Antibody substitutions against a general stress protein

The target was a general stress protein from Sporosarcina newyorkensis.

Target sequence: MHEIFTTEQWEDLLDQSNEVPILLMKHSSTCPISLAAFDAFQRVETDLPKYYLIVQKSRPLSREIEGDLQIRHESPQLFLMKNGNVVWQATHYSIREPAITHAIQEHYA

Starting antibody Fv, numbered sequentially along each chain: VH: QVQLVESGGGLVKPGGSLRLSCVSSGFTLEKHAMSWVRQAPGGGLEWVANIYRFFGLKYYVDSVKGRFTSSRDNTKNSLFLQLNSLRAEDTGIYYCTRRKRDDGNWGQGTLVTVSS VL: DVVLTQSPLSLPVILGQPASISCRSSQSLDNGGRRRSLNWFQQRPGQSPRRLIYKISNRDSGVPERFSGSGSGTDFTLEISRVEAEDVGIYYCMQRFQRPYTFGQGTKVEIK

In silico complex, binder last:
């Protein structure tokens, strides 16, 4: 998994999602719910690129993502992105290894 | 100061090959996605390729797919574009550029001429 | 493909006066807050292109404040509030909203 910090890295992720679906998590490093979600995300076995940002470290980036996607900010929040679009998301307790695996199978054939 | 210097252009017959180089300085190549853009003799610009940071991912415009291959050598701060099966339509100035929000400049470009 | 049409193609200007360049997209670049990448480039005589504006209205580092970008949907504008001699050259709009990424045909700005 790779951490992103900047708007330009976010632009590159959107562009990259035209080649292969990508996974991006907004992570709150001080929140137990987010730590559990982050652990589940790490355990998922996939060839898809996995990215994350830490909301407390990268608030301007988190706000730009909210504005670009027009999806209300949550943390934890996990996106599956394809062709510059969010095709699936999960928040809070919904970020579970089986849910993520199912979403990948549905959108990555 | 950020600099990009393209080289390797020249005159080649149709069906020929060239290898372009882009040497960077003033930044860490590994930390950026890179792109190739070309300019036709009439001034028209075409986005040719993207080379992403991770997973070996690359994008090529359809007109060059299967003929052009780009690669990077992070230890030499260098980006490469292999041009194969060249056509007259590939004639132009080839620029490399960094995918960065505040980078306002490209390299000077290298001229590729495909003529019989 | 998204076709970008620039107007005018040739723009004679007077030093110190404003100038405006239009870029029209064949498809909307506004998809409910999806990432909108309409950029503007300047190519001075004998030089390589340089990006001036990214994401419609954000100036690149070192770009003078006299340059501004605006627009939404299919209609975009680059404005120069007071033209200076160094502003001569060809200006291109460019979209990264969808592949293939495309440029307008260019607008040549020259001093009367």
């Amino acid at each position: 998994m790779h951490e992103i910090f900047t708007t330009e890295q976010w632009e590159d992720l959107l562009d990259q999602s035209n080649e292969v679906p990508i996974l991006l998590m907004k992570h709150s490093s001080t929140c137990p719910i987010s730590l559990a979600a982050f652990d589940a995300f790490q355990r998922v076995e996939t060839d898809l690129p996995k990215y994350y940002l830490i909301v407390q470290k990268s608030r301007p980036l988190s706000r730009e993502i909210e504005g670009d996607l027009q999806i209300r900010h949550e943390s934890p929040q996990l996106f599956l992105m394809k062709n510059g679009n969010v095709v699936w998301q999960a928040t809070h307790y919904s970020i579970r290894e089986p849910a993520i695996t199912h979403a990948i199978q549905e959108h990555y054939a | 100061q950020v600099q990009l210097v393209e080289s390797g252009g020249g005159l080649v017959k149709p069906g020929g090959s060239l290898r372009l180089s882009c040497v960077s300085s003033g930044f860490t190549l590994e930390k950026h996605a890179m792109s190739w853009v070309r300019q036709a003799p009439g001034g028209g610009l075409e986005w040719v390729a993207n080379i992403y940071r991770f997973f070996g991912l690359k994008y090529y415009v359809d007109s060059v797919k299967g003929r052009f291959t780009s690669s990077r050598d992070n230890t030499k701060n260098s980006l490469f574009l292999q041009l194969n099966s060249l056509r007259a339509e590939d004639t132009g100035i080839y620029y490399c550029t960094r995918r960065k929000r505040d980078d306002g400049n490209w390299g000077q470009g290298t001229l590729v001429t495909v003529s019989s | 493909d998204v076709v970008l049409t620039q107007s005018p193609l040739s723009l004679p200007v007077i030093l110190g006066q404003p100038a405006s360049i239009s870029c029209r997209s064949s498809q909307s670049l506004d998809n409910g807050g999806r990432r909108r990448s309409l950029n503007w480039f300047q190519q001075r005589p004998g030089q390589s292109p340089r990006r001036l504006i990214y994401k419609i209205s954000n100036r690149d580092s070192g770009v003078p404040e006299r340059f501004s970008g605006s627009g939404s949907g299919t209609d975009f504008t680059l404005e120069i509030s007071r033209v200076e001699a160094e502003d001569v050259g060809i200006y291109y709009c460019m979209q990264r909203f969808q592949r293939p990424y495309t440029f307008g045909q260019g607008t040549k700005v020259e001093i009367k």

None of these antibodies was made or tested; every structure and every effect on binding is a computed prediction.

Design 1. We begin with heavy Asn50Tyr in CDR-H2, where the asparagine hydrogen-bonded to Asp15 on a target helix. For binding to the target, the substitution was predicted to be detrimental, and the starting antibody remained the working design. No reliable pose emerged. Perhaps the large ring did not fit where a short amide had.

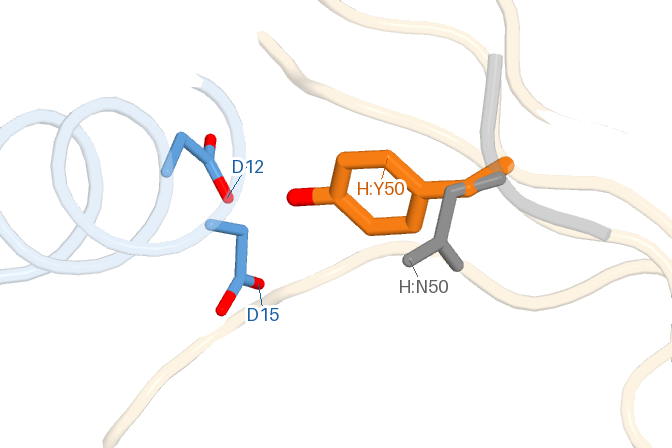
Heavy Asn50Tyr beside target Asp12 and Asp15, with the old side chain gray, the new one orange and target residues blue. Here and below, any dashes link polar atoms that lie close in one sampled model; the text counts only contacts that most of the models share.

Design 2. Light Lys55Leu, in CDR-L2, replaced a lysine that formed salt bridges with target Glu64 and Asp68. In the model it seemed to diminish affinity, and it was dropped. The antibody could not be placed confidently, plausibly because leucine offers two carboxylates no compensating charge.

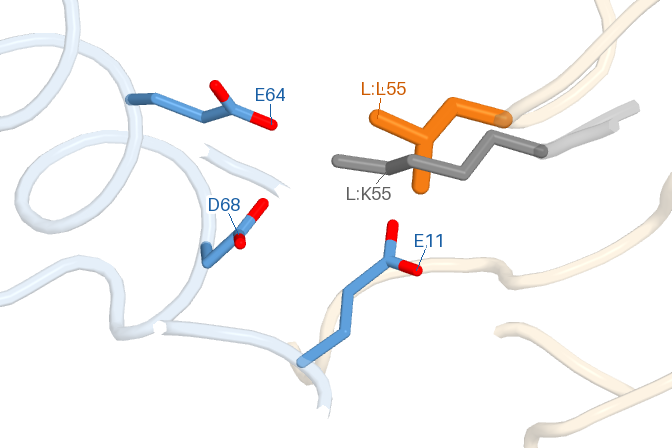
Light Lys55Leu with target Glu11, Glu64 and Asp68.

Design 3. Heavy Lys58Tyr changed a CDR-H2 residue that only grazed target Glu19. Relative to the working design, it was likely detrimental to predicted binding, and it was set aside. The pose became uncertain, which so faint a contact does not explain.

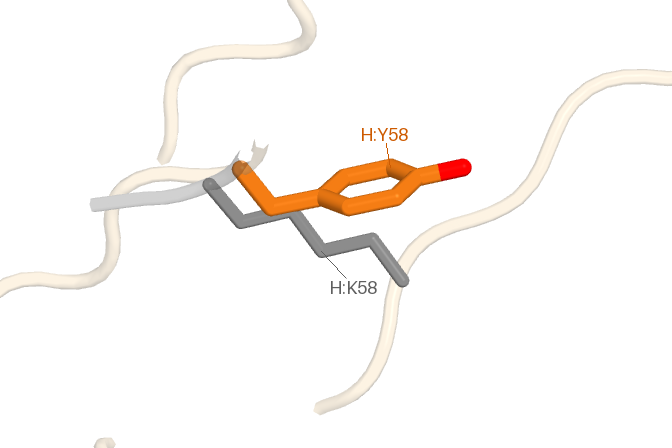
Heavy Lys58Tyr, with no target residue close enough to draw.

Design 4. Heavy Phe54Tyr added a hydroxyl to a CDR-H2 ring that rested on target His2. With it, the binder was predicted to hold the target less firmly, so phenylalanine stayed. There was no dependable pose, and we can only guess that the hydroxyl was awkward to accommodate.

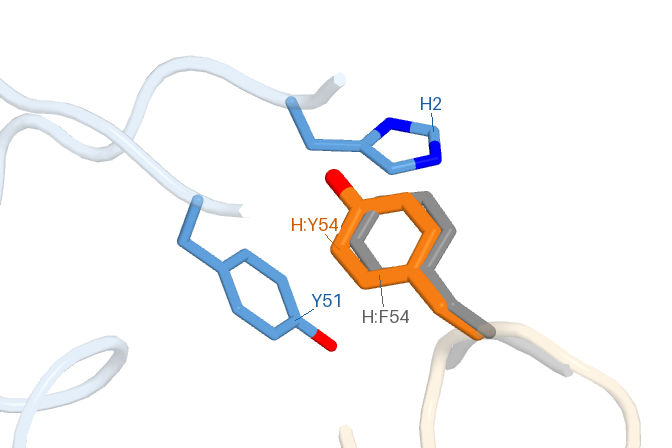
Heavy Phe54Tyr with target His2 and Tyr51.

Design 5. Light Arg35His altered a CDR-L1 residue that brushed target Asp68. For binding, the substitution was computed to be roughly neutral, and the working design stood. Histidine made no consistent contact, suggesting that the arginine had contributed little in this pose.

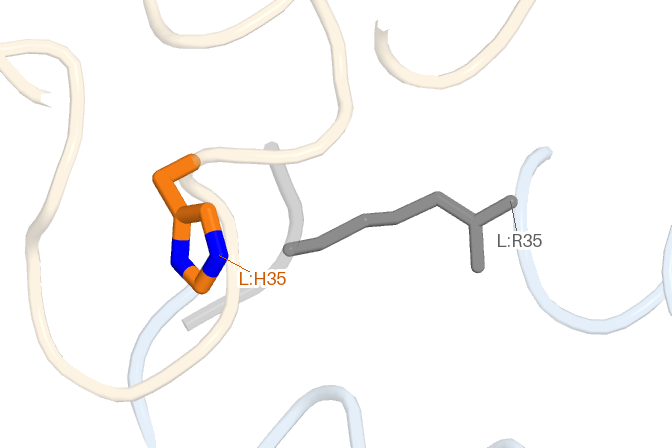
Light Arg35His, with the old binder laid onto the new pose and no target residue near enough to draw.

Design 6. Next came heavy Phe55Val/light Lys55Arg. The phenylalanine, in CDR-H2, lay against target His2, Pro49 and Tyr51, while the lysine paired with target Glu64 and Asp68. The pair seemed to diminish predicted affinity and was discarded. No trustworthy pose was found. Valine covers less surface, and arginine presents its charge in a different shape; either could have mattered.

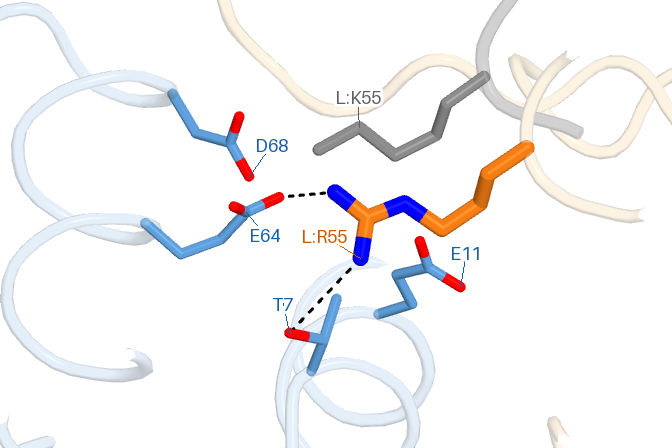
Light Lys55Arg with target Thr7, Glu11, Glu64 and Asp68.

Design 7. Heavy Arg53Thr/Leu57Ile changed two CDR-H2 positions. The arginine hardly reached target Gln9, and the leucine packed against target Gln16 and Val20. Together they were likely beneficial for modelled binding, and this became the working design.

Thr53 only skimmed target Gln16 and Tyr51, whereas Ile57 kept the leucine's partners and added Glu19. Heavy Arg101 met target Thr7. Yet heavy Asn50 and Tyr52 lost their hydrogen bonds to target Asp15, and light Arg34 lost its backbone bond to target Asp68. Better packing may have outweighed these losses, though neither substitution can be credited alone.

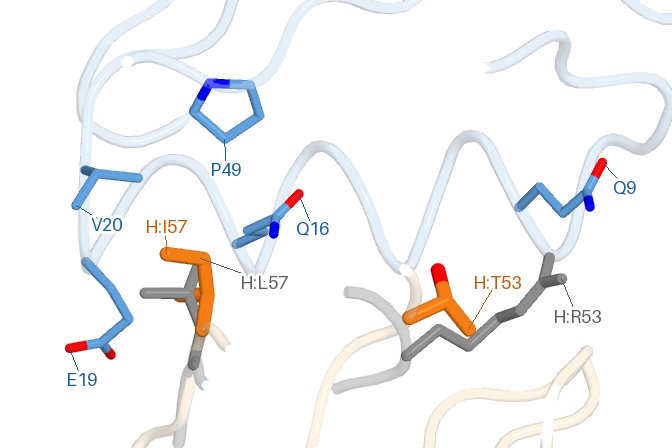
Heavy Arg53Thr/Leu57Ile with target Gln9, Gln16, Glu19, Val20 and Pro49.

Design 8. Light Arg35Lys/Lys55Arg swapped two basic residues. Arg35 now lay against target Gly84 and hydrogen-bonded to its backbone, while Lys55 bridged to target Glu11, Glu64 and Asp68. With the swap, the binder was expected to hold the target much less firmly, and it was rejected. The pose was unresolved. Since charge was preserved, side-chain shape probably mattered at one or both sites.

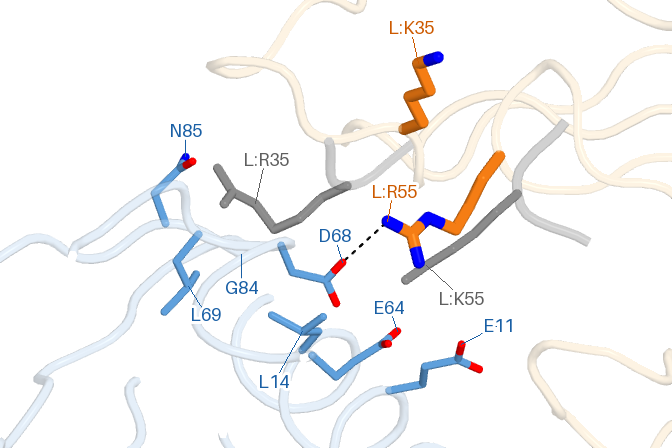
Light Arg35Lys/Lys55Arg with target residues including Glu11, Glu64, Asp68 and Gly84.

Design 9. Heavy His32Leu, in CDR-H1, replaced a histidine that hydrogen-bonded to target Glu8. For binding, it was predicted to be strongly detrimental, and histidine was kept. No convincing pose formed. Leucine cannot make that bond, and a hydrocarbon probably made a poor neighbor for the carboxylate.

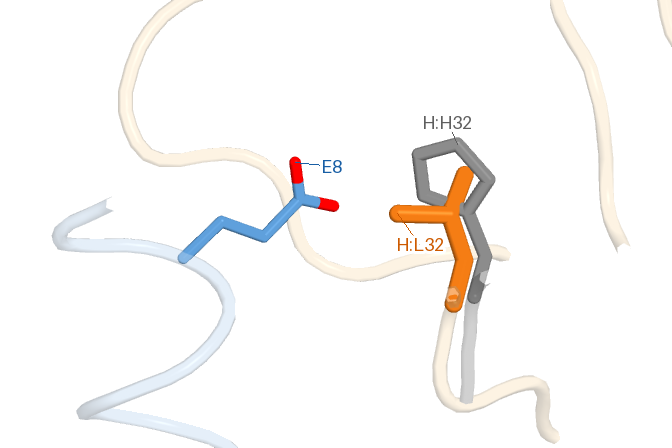
Heavy His32Leu with target Glu8.

Design 10. Heavy Arg99Tyr/light Tyr101His touched both third loops. The arginine formed salt bridges with target Asp12 and Asp15, and the tyrosine hydrogen-bonded to target Asn18. The pair seemed to diminish computed affinity sharply and was abandoned. The complex had no reliable pose. Removing a positive charge from two aspartates is the natural suspect, but the histidine may have contributed.

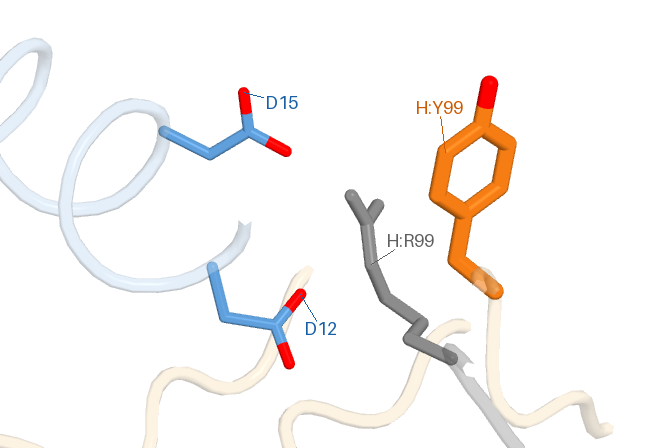
Heavy Arg99Tyr with target Asp12 and Asp15, the variant laid onto the earlier design's pose.

Design 11. Heavy Phe55Asn, on its own, replaced the ring that sat against target His2, Pro49 and Tyr51. Relative to the working design, it was likely very detrimental to predicted binding, and it was not kept.

Asparagine made only glancing contact with target Gln16, Pro49 and Tyr51. Heavy Phe54 reached target Tyr51, and light Arg99 and Tyr101 gained hydrogen bonds to target Asp15, but heavy His32 and Arg101 lost their links to target Glu8 and Glu11. This patch of rings apparently needed a broad side chain to cover it.

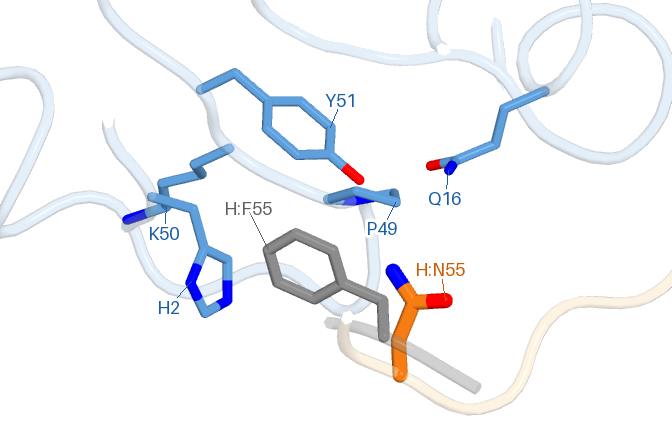
Heavy Phe55Asn with target His2, Gln16, Pro49, Lys50 and Tyr51.

Design 12. Heavy Thr53Ile changed the threonine that skimmed target Gln16 and Tyr51. With it, the binder was predicted to hold the target more firmly, and it became the working design.

Isoleucine packed against target Gln9 and Asp12, and its backbone hydrogen-bonded to Asp12. Heavy Tyr52 gained contact with target Asp12 and Glu19, including a hydrogen bond to the latter, although heavy Ile57 left target Val20. The larger side chain probably seated the loop more closely along the helix.

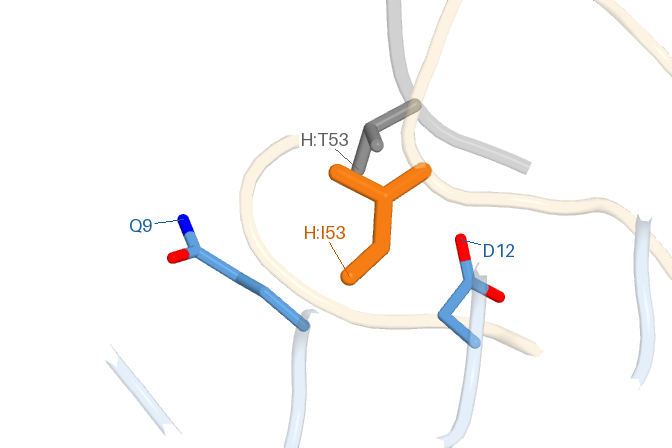
Heavy Thr53Ile with target Gln9 and Asp12.

Design 13. In heavy Tyr52Thr/light Arg99His, both original residues had several partners. The tyrosine spanned target Asp12, Asp15, Gln16 and Glu19. The arginine, in CDR-L3, hydrogen-bonded to the backbone of target Asn18 and formed a salt bridge with Glu19. For binding, the pair was computed to be detrimental, and it was dropped.

Threonine reached only target Asp12, while histidine touched Asn18 and hydrogen-bonded to Glu19. Heavy Phe54 and light Tyr101 gained bonds, but heavy Phe55 left target Tyr51, and two salt bridges to target Glu11 disappeared. Reduced coverage and weaker charge pairing may both have cost something.

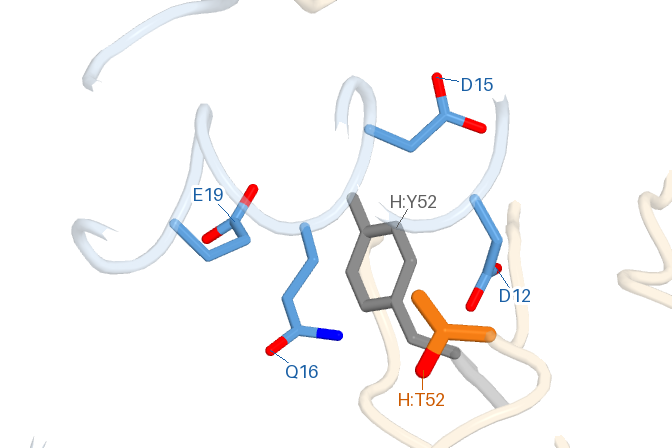
Heavy Tyr52Thr with target Asp12, Asp15, Gln16 and Glu19.

Design 14. Heavy Phe55Gln/Ile57Asp replaced the ring on target His2, Pro49 and Tyr51 and the isoleucine on target Gln16 and Glu19. The pair seemed to diminish predicted affinity greatly, and the working design was unchanged. No pose could be trusted. Glutamine lacks the ring's flat face, and aspartate would put a negative charge near target Glu19, so both were plausible liabilities.

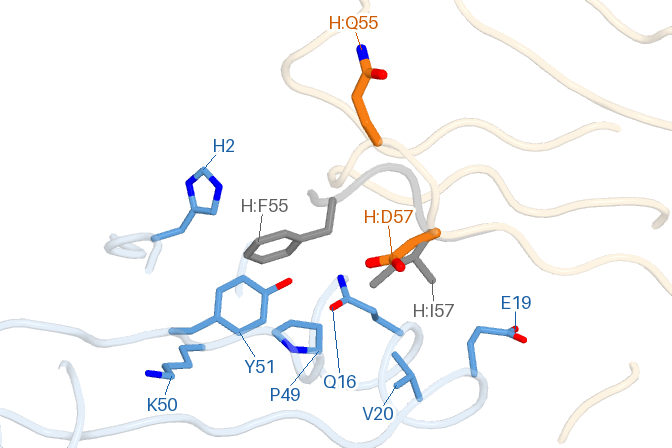
Heavy Phe55Gln/Ile57Asp laid onto the earlier design's pose, with target residues including His2, Glu19, Pro49 and Tyr51.

Design 15. Heavy Lys100His changed a CDR-H3 lysine that lay against target Glu8 without forming a salt bridge. Relative to the working design, it was likely beneficial for modelled binding, and it was carried forward. Histidine contacted target Glu8, Glu11, Asp12 and Asp15 and hydrogen-bonded to Asp12. Even on this acidic surface, a compact polar ring that fitted seemed worth more than an unpaired charge.

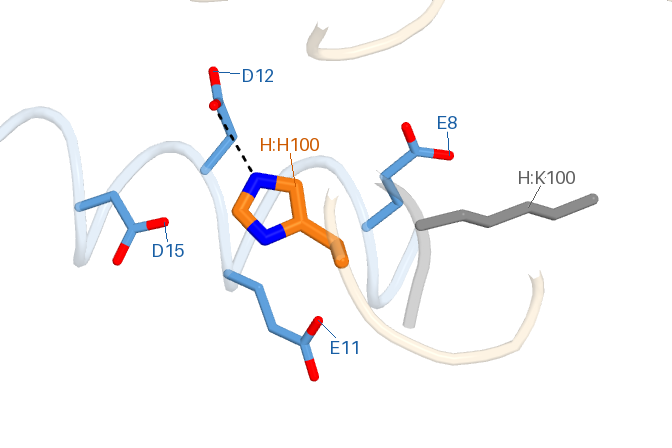
Heavy Lys100His with target Glu8, Glu11, Asp12 and Asp15.

Design 16. Heavy Lys31Ile/Ile57Leu altered a CDR-H1 lysine that just reached target Glu8 and the isoleucine on target Gln16 and Glu19. With these substitutions, the binder was predicted to hold the target far less firmly, and both were discarded.

Ile31 found no lasting partner, and Leu57 touched only target Gln16. Light Lys55 regained a salt bridge to target Asp68, but light Arg35 lost contact with that residue, and heavy His100 lost its bond to target Asp12. Poorer packing or the lost charge could have been responsible.

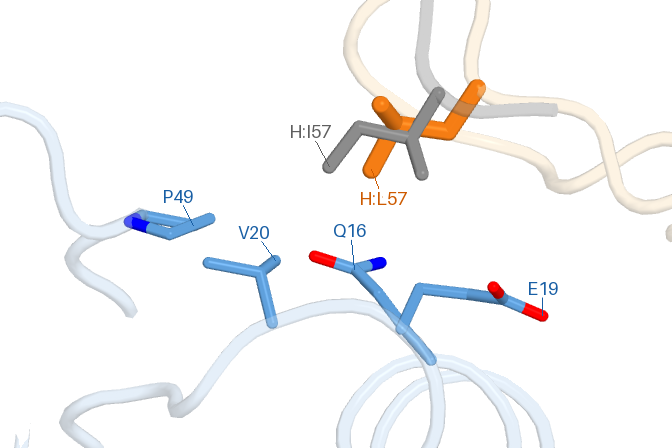
Heavy Ile57Leu with target Gln16, Glu19, Val20 and Pro49.

Design 17. Heavy Ala33Ser/Tyr52Trp enlarged two residues facing the target helix. The CDR-H1 alanine touched target Asp12 and bonded through its backbone to Glu8, while the tyrosine stretched from target Asp12 to Glu19. For binding, the pair was predicted to be severely detrimental, and it was rejected. The pose was indeterminate. Crowding may have been the cause, or the loss of the tyrosine hydroxyl.

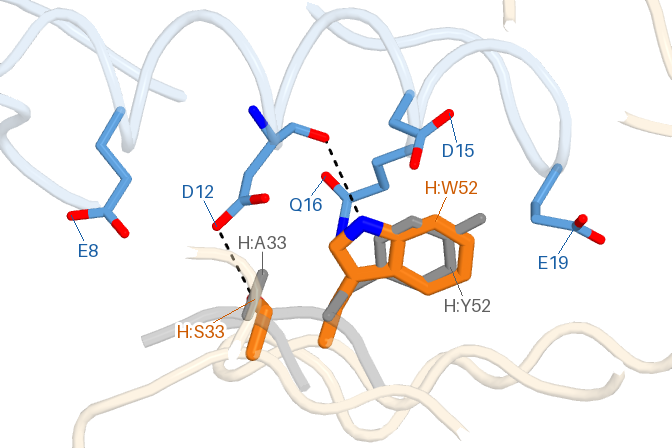
Heavy Ala33Ser/Tyr52Trp with target Glu8, Asp12, Asp15, Gln16 and Glu19.

Design 18. Heavy Ile53Gln/Phe55Tyr changed the isoleucine on target Gln9 and Asp12 and the ring on target His2, Pro49 and Tyr51. The pair seemed to enhance predicted affinity and became the working design.

Gln53 hydrogen-bonded to target Gln9. Tyr55 kept all three packing partners and added a hydrogen bond to the backbone of target Lys50. Heavy Tyr52 moved its bond from target Glu19 to Asp15, heavy Ile57 recovered target Val20, and light Arg99 bonded to the backbone of target Asp15, while heavy His32 left target Glu8. Adding polar bonds while keeping the ring probably helped, although the two substitutions were not tried separately.

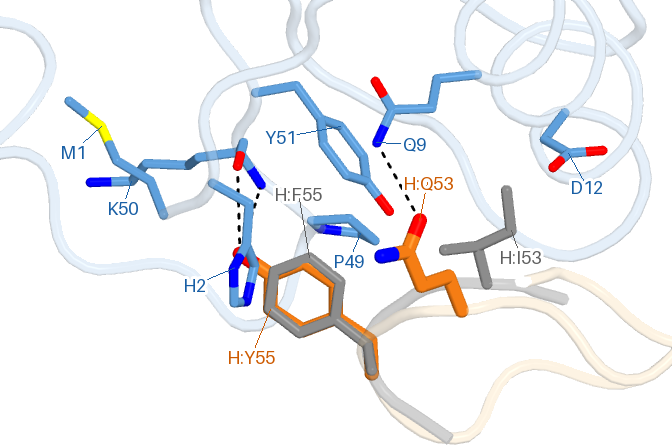
Heavy Ile53Gln/Phe55Tyr with target residues including His2, Gln9, Asp12, Pro49, Lys50 and Tyr51.

Design 18 was the best overall, with a confidently modelled interface and far better predicted binding than the start. It carried heavy Arg53Gln/Phe55Tyr/Leu57Ile/Lys100His and an unchanged light chain.

Final sequence: VH: QVQLVESGGGLVKPGGSLRLSCVSSGFTLEKHAMSWVRQAPGGGLEWVANIYQFYGIKYYVDSVKGRFTSSRDNTKNSLFLQLNSLRAEDTGIYYCTRRHRDDGNWGQGTLVTVSS VL: DVVLTQSPLSLPVILGQPASISCRSSQSLDNGGRRRSLNWFQQRPGQSPRRLIYKISNRDSGVPERFSGSGSGTDFTLEISRVEAEDVGIYYCMQRFQRPYTFGQGTKVEIK

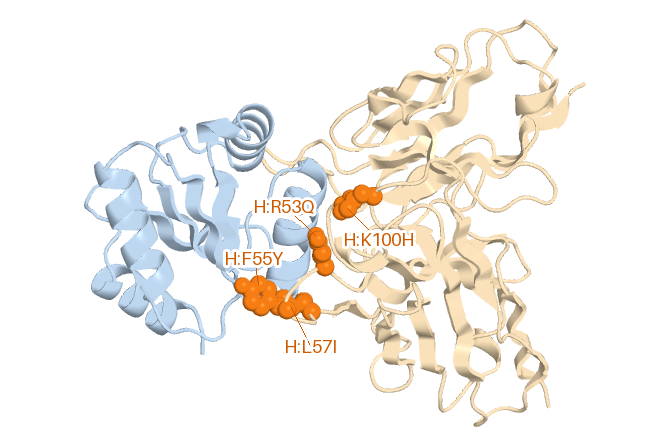
The final complex, with the target pale blue, the binder pale orange and side chains that differ from the start as orange spheres.

So what did this target want? Along its acidic helix, from Glu8 to Glu19, the predictions favored well-placed positive charges and hydrogen-bond donors. Heavy Arg99 paired with target Asp12 and Asp15, light Arg99 with Asp15 and Glu19, and light Lys55 with Glu11 and the second acidic patch at Glu64. Heavy Asn50, heavy Tyr52 and light Tyr101 converged on target Asp15, and histidine was preferred to lysine at heavy 100.

Beside those charges, the predictions favored close packing: phenylalanine at heavy 54 and an aromatic ring at heavy 55 against target His2, Pro49 and Tyr51, with isoleucine at heavy 57 over target Gln16, Glu19 and Val20. Heavy 53 did well with isoleucine or glutamine reaching target Gln9.

The predictions argued against losing the ring at heavy 55, putting leucine in place of heavy His32 or light Lys55, and introducing tyrosine at heavy 50, 54 or 58. Designs that resized heavy Tyr52, replaced either Arg99, put aspartate at heavy 57 or put arginine at light 55 also fared worse, though always alongside a second substitution.